The target was L-rhamnose mutarotase from Actinomycetes.

Target sequence: METVALHTRLKPGQEEAYEAAHARIPDDLDAALRAAGVRSWRIWRSGLDLFHVVEVDDYAAMMEKMHGHPADIPWQEKMDEFLDAPLDYDSGSSAAKFVWELP

Starting nanobody, numbered sequentially along the chain: DVQLVESGGGLVQAGGSLGLSCAASGTTIIGYLVGWYRQAPGKQREMVATSSYSGRTKYADSAKGRFTISRDNAKNTVYLQMNSLKPEDTAVYYCNYRLSYYAPGGYNYWGQGTQVTVSS

The two are predicted to dock like this:
Amino acid sequence: METVALHTRLKPGQEEAYEAAHARIPDDLDAALRAAGVRSWRIWRSGLDLFHVVEVDDYAAMMEKMHGHPADIPWQEKMDEFLDAPLDYDSGSSAAKFVWELP
Amino acid sequence: DVQLVESGGGLVQAGGSLGLSCAASGTTIIGYLVGWYRQAPGKQREMVATSSYSGRTKYADSAKGRFTISRDNAKNTVYLQMNSLKPEDTAVYYCNYRLSYYAPGGYNYWGQGTQVTVSS
Repeated sequence: METVALHTRLKPGQEEAYEAAHARIPDDLDAALRAAGVRSWRIWRSGLDLFHVVEVDDYAAMMEKMHGHPADIPWQEKMDEFLDAPLDYDSGSSAAKFVWELP
Repeated sequence: DVQLVESGGGLVQAGGSLGLSCAASGTTIIGYLVGWYRQAPGKQREMVATSSYSGRTKYADSAKGRFTISRDNAKNTVYLQMNSLKPEDTAVYYCNYRLSYYAPGGYNYWGQGTQVTVSS
């Protein structure tokens, strides 16, 4: 079990459309994510910033299973309409760095 | 280890053409959303062209009709053909390979950039 924190960013004006798309994700995408080992996926929005917390059996394995998946391709196409490219050009990463937890 | 290396930049007169390439090593480009971005001095990096997972292309308004993105999976290379170049196209051009908008870190790659300078 892994916990992964992600940071993504919306294009200006896409806030409502993004939220509407997530009100009910396609059934085949939901099934594909669960079969790939995702146990929960939570998203918070603050302005244009999106913060994700993902609980998954194995994040790398999930990415391999979802890569090119027929349910994910149209979803990634849709996200391309809403999301900006990561602004961190030096690292090429949008993953949030773990800092601390209270056990 | 995944690396992206851009090439094909240089100095060209207005109205001219350049072909950029971005070769990937350490991975295949199959299954990535690929794109070209550019950054002029004092400006933010902007999208120029993308080729989606299903092969759908998108272009910035400033590039439509003049630029063409393509890929060669056998060579692990993405291309940007730039025609009818204008001085405002002067910038450092970067390629980007993105597996997923939810794939940070080792699945979102940038090249080091190649300079394109268009003289009047």

All structures and binding outcomes here were computed, not measured.

## Variant 1: S54K

The mutation S54K replaced a CDR2 serine that hydrogen-bonded to target E77. Predicted binding was weaker than that of the working design, the best so far, which remained the starting nanobody. No reliable pose emerged. Despite its complementary charge, lysine may have been too long to replace a short-range hydrogen bond.

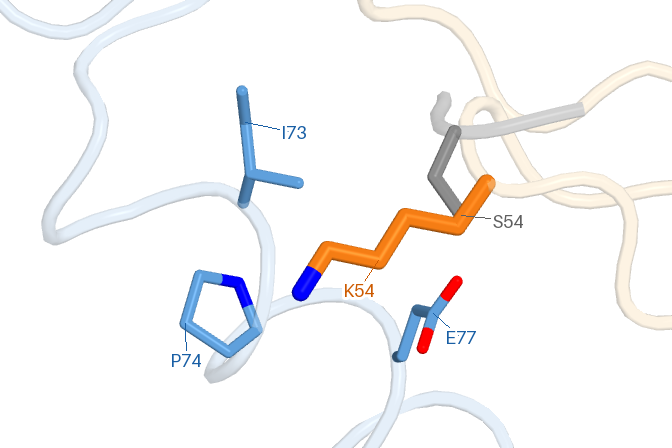
S54K near target I73, P74 and E77, with the old side chain gray, the new one orange and target residues blue. Only one of the repeated predictions is pictured each time, with dashes for its possible hydrogen bonds; the text goes by what most predictions agree on, which may be fewer bonds.

## Variant 2: G31F and Y102W

In CDR1, G31 grazed target H67; in CDR3, Y102 packed against target W41, H52 and M79. Together, G31F and Y102W produced tighter predicted binding and entered the working design.

The pose shifted. W102 kept a backbone hydrogen bond to target Y59 and packed against target L33, W41, M63 and W75, while F31 found no stable contact. The larger indole plausibly filled this hydrophobic pocket better, although the pair did not isolate its effect.

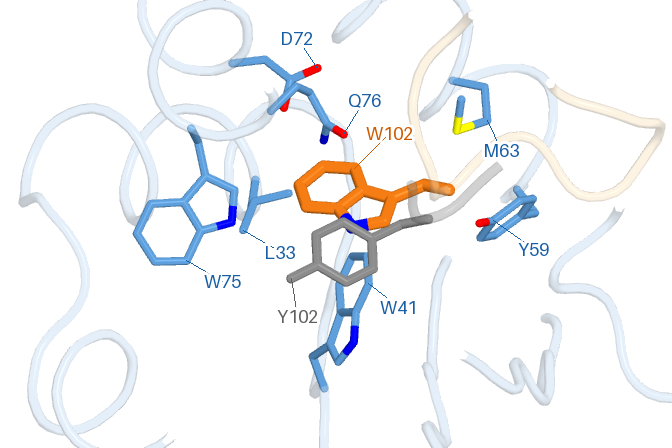
Y102W among target L33, W41, Y59, M63 and W75.

## Variant 3: Y107K and N108S

In CDR3, Y107 lay against target P86, G92 and S93, and N108 against S91; both made backbone hydrogen bonds to that loop. The Y107K/N108S variant was predicted to bind far less strongly and was discarded. It had no dependable pose. Losing the aromatic ring may have loosened the loop contact, but either mutation could have been responsible.

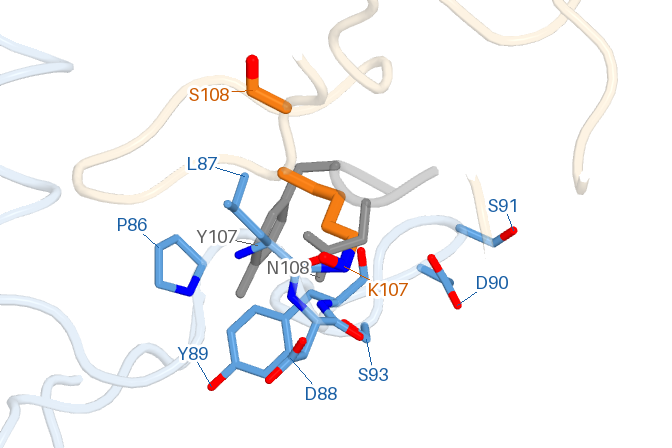
Y107K and N108S beside target P86, S91 and S93.

## Variant 4: Y32T and Y101L

Binder Y32 packed on target Q76 and E77, while Y101 packed on M79, D80 and L83 and hydrogen-bonded to D80. With Y32T and Y101L, predicted recognition deteriorated, so neither was kept.

T32 only brushed target H67. L101 retained a backbone bond to Q76 and packing on D80, but lost the other contacts. The smaller side chains probably covered this helix less well.

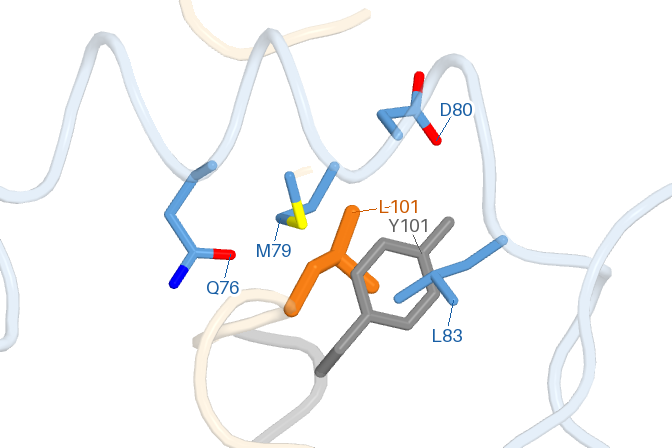
Y101L beside target Q76, M79, D80 and L83.

## Variant 5: Y53V and Y107I

Y53V removed a CDR2 ring that rested on target I73, and Y107I removed the ring against P86, G92 and S93. Computed binding was far weaker than that of the working design, which stood. No convincing pose formed, suggesting that a branched aliphatic group could not replace tyrosine at one or both sites.

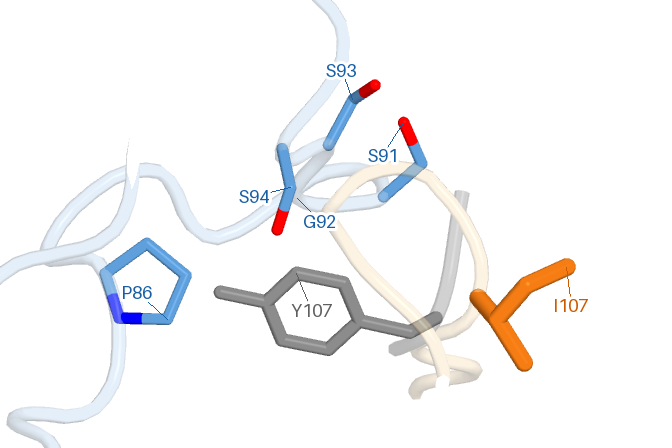
Y107I, overlaid on the earlier pose, near target P86, G92 and S93.

## Variant 6: N108G

Binder N108 packed on target S91 and shared a backbone hydrogen bond with it. N108G produced looser predicted binding and was dropped. G108 held no steady contact, and neighboring Y107 lost its backbone bond to target G92. Glycine's flexibility may have unsettled this stretch of CDR3.

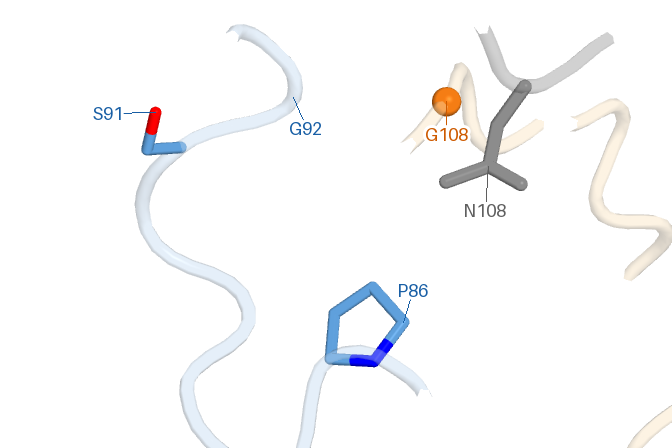
N108G near target P86, S91 and G92.

## Variant 7: Y53L and Y107H

Y53L and Y107H again changed the tyrosines facing target I73 and the loop around G92. The variant appeared, by prediction, to bind far less strongly and was set aside without a credible pose. All three variants that replaced Y107 had fared similarly, which suggested a need for tyrosine there, although each carried a second mutation.

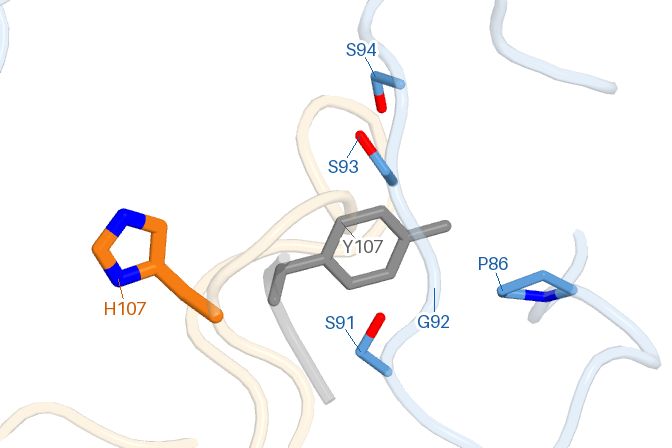
Y107H, superimposed on the earlier pose, beside target P86, G92 and S93.

## Variant 8: K58S and S100R

In CDR2, K58 formed a salt bridge with target D80; in CDR3, S100 packed against and hydrogen-bonded to Q76. When K58S and S100R were made, predicted recognition deteriorated sharply, and both were rejected. The variant had no trustworthy pose. Loss of the charge pair, crowding by arginine, or both could have explained this.

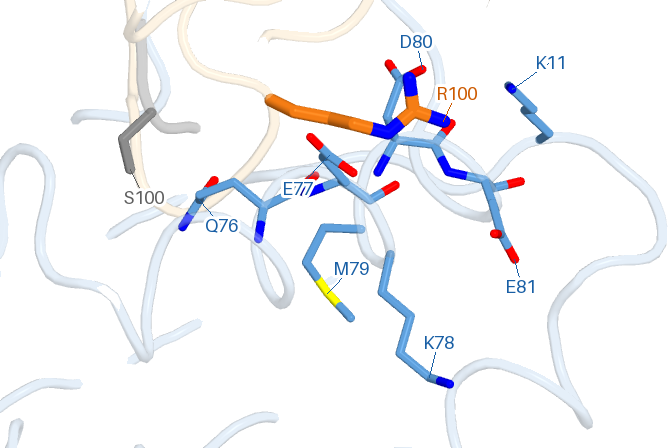
S100R, placed on the earlier pose, near target Q76, E77 and D80.

## Variant 9: Y32R and G106A

Y32R replaced the ring on target Q76 and E77, while G106A added a methyl group where CDR3 skimmed target S91, G92 and S93. Predicted binding was weaker, leaving the working design unchanged.

R32 kept only the Q76 contact, and A106 made no lasting one. Binder Y101 also lost its hold on target D80, so the cost may have spread beyond the mutated sites.

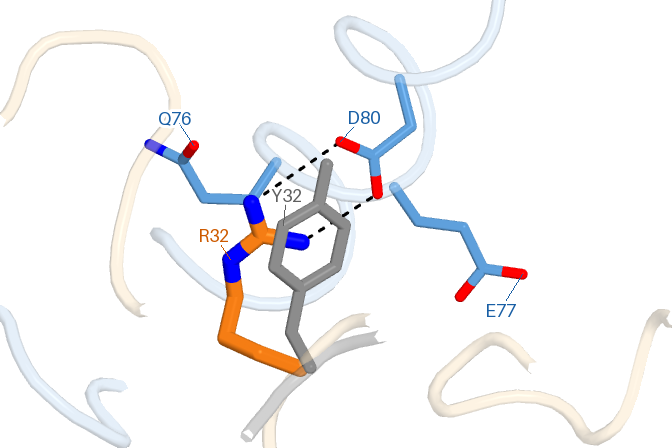
Y32R beside target Q76, E77 and D80.

## Variant 10: Y32R

Y32R was next made alone, again removing the ring from target Q76 and E77. It produced looser computed binding and was not retained. R32 packed on target H67 instead, forming no salt bridge with nearby E77 or D80. As with threonine, the result was consistent with a preference for a flat aromatic surface here.

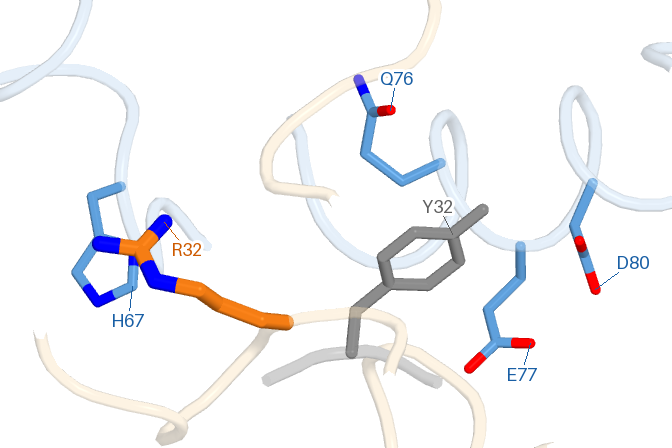
Y32R with target H67, Q76, E77 and D80.

## Variant 11: W102Y and A103Y

Binder W102 occupied the pocket of target L33, W41, M63 and W75, while A103 lightly touched M63 and S94. The W102Y/A103Y variant was predicted to bind far less strongly and was abandoned. No pose could be assigned with confidence. Since the starting design had docked with Y102, added bulk at 103 may have compounded the loss of tryptophan.

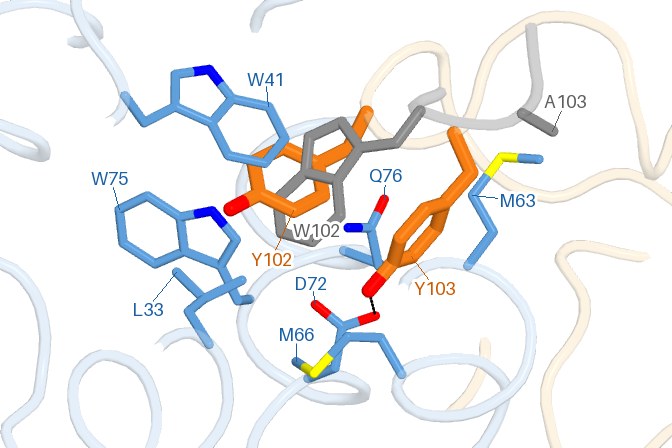
W102Y and A103Y near target L33, W41, M63 and W75.

## Variant 12: L33F

The binder's own L33, in CDR1, made only marginal contact with target D80. With L33F, predicted recognition improved, and this became the working design.

F33 packed on target Q76, E77 and D80, and binder Y32 gained hydrogen bonds to D72 and the G68 backbone. The ring probably reached across the aliphatic portions of these polar helix residues better than leucine had, outweighing contacts lost between Y107 and target G92.

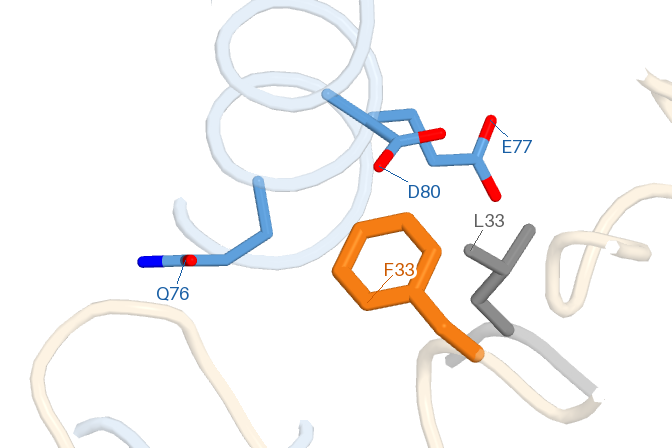
L33F against target Q76, E77 and D80.

## Variant 13: L99P and G105E

In CDR3, L99 packed on target H67, and G105 grazed the loop from S91 to S94. With L99P and G105E, predicted binding was far stronger, and both joined the working design.

P99 still packed on H67, while E105 hydrogen-bonded through its backbone to target S93. The pose shifted, bringing binder F31 onto target G68 and I73, and framework Y37 onto Y89. Adding proline and removing glycine may each have stiffened CDR3 in a favorable shape, but their contributions were not separated.

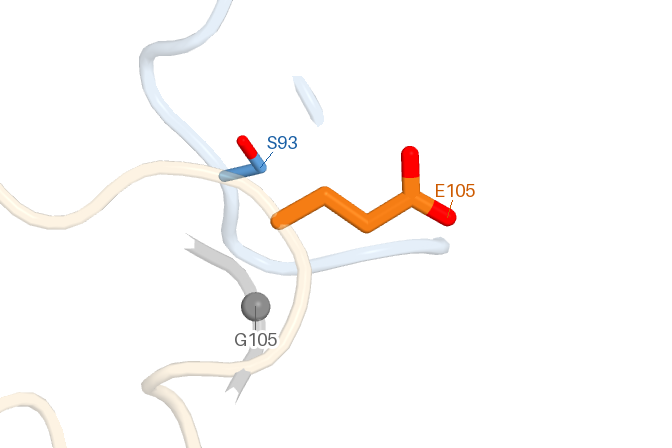
G105E beside target S93, with the old binder laid onto the new pose.

## Variant 14: K58Q and N108Q

Binder K58 now formed a salt bridge with target D80 and hydrogen-bonded to the D80 and L83 backbones; N108 bonded to the G92 backbone. K58Q with N108Q produced roughly equivalent predicted binding, so the working design stayed.

Q58 traded the salt bridge for hydrogen bonds to D80 and the L83 and A85 backbones, while Q108 scarcely reached S93. New framework bonds, from Y37 to target P86 and M47 to L87, may have offset the losses.

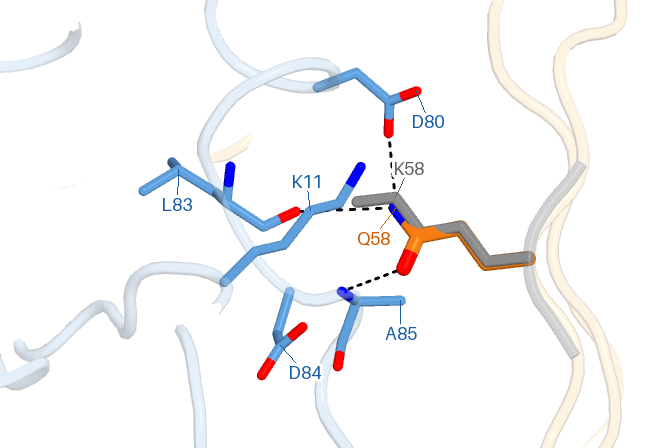
K58Q near target D80, L83 and A85.

## Variant 15: K58Q

K58Q alone changed the lysine that engaged target D80 and L83. This variant was predicted to bind less strongly and was not adopted. Q58 kept just a hydrogen bond to D80, without the compensating bonds seen alongside N108Q. The positive charge therefore seemed useful unless other contacts made up for it.

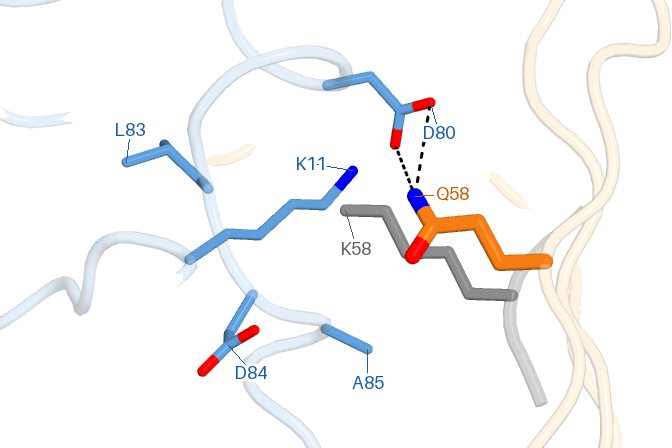
K58Q with target D80, L83 and A85.

## Variant 16: W102Y

Binder W102 now packed against target L33, W41, M66, D72 and W75. With W102Y alone, predicted recognition deteriorated greatly, and tryptophan was retained.

Y102 kept the W41 contact and the backbone bond to Y59, packed on Q76 and hydrogen-bonded to W75, but no longer reached target L33, M66 or D72. This isolated comparison supported the inference that the pocket rewarded the larger, less polar ring.

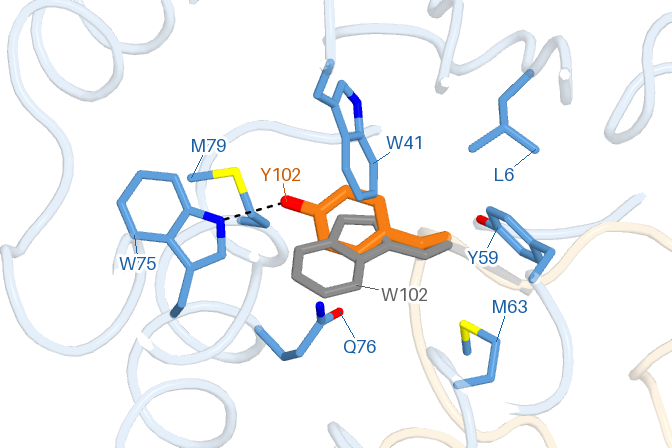
W102Y among target W41, Y59, W75 and Q76.

## What the target favored

The best design was variant 13, carrying G31F, L33F, L99P, Y102W and G105E. It had a confidently modelled interface and far stronger predicted binding than the starting nanobody.

Final sequence: DVQLVESGGGLVQAGGSLGLSCAASGTTIIFYFVGWYRQAPGKQREMVATSSYSGRTKYADSAKGRFTISRDNAKNTVYLQMNSLKPEDTAVYYCNYRPSYWAPEGYNYWGQGTQVTVSS

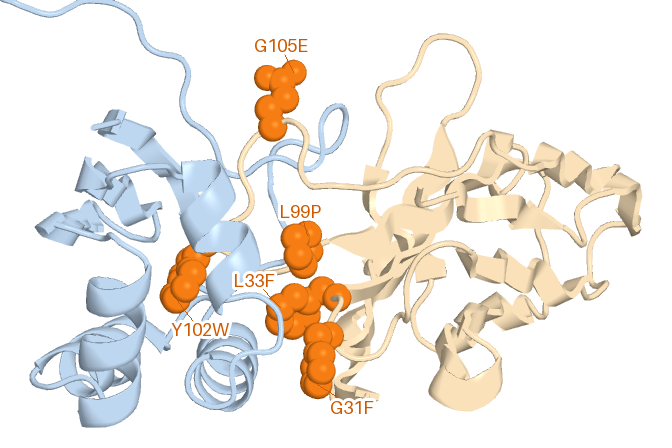
The final complex, with the target pale blue, the binder pale orange and side chains that differ from the start as orange spheres.

The predictions favored tryptophan at binder position 102, in the hydrophobic pocket around target W41 and W75. They also favored aromatic cover over the target surface from H67 to L83, most clearly F33 and Y32, with F31, Y53 and Y101 also packing there. Target E77 and D80 suited a short hydrogen-bond donor at binder position 54 and lysine at 58, respectively. In CDR3, P99 and E105 were favored as a pair, and N108 held the target loop at G92.

The predictions disfavored shrinking W102, putting glycine at 108, or placing long cationic side chains at 32 or 54 simply because acidic residues lay nearby. Replacing Y107 or enlarging S100 or A103 also looked risky, although those mutations were only tested in pairs.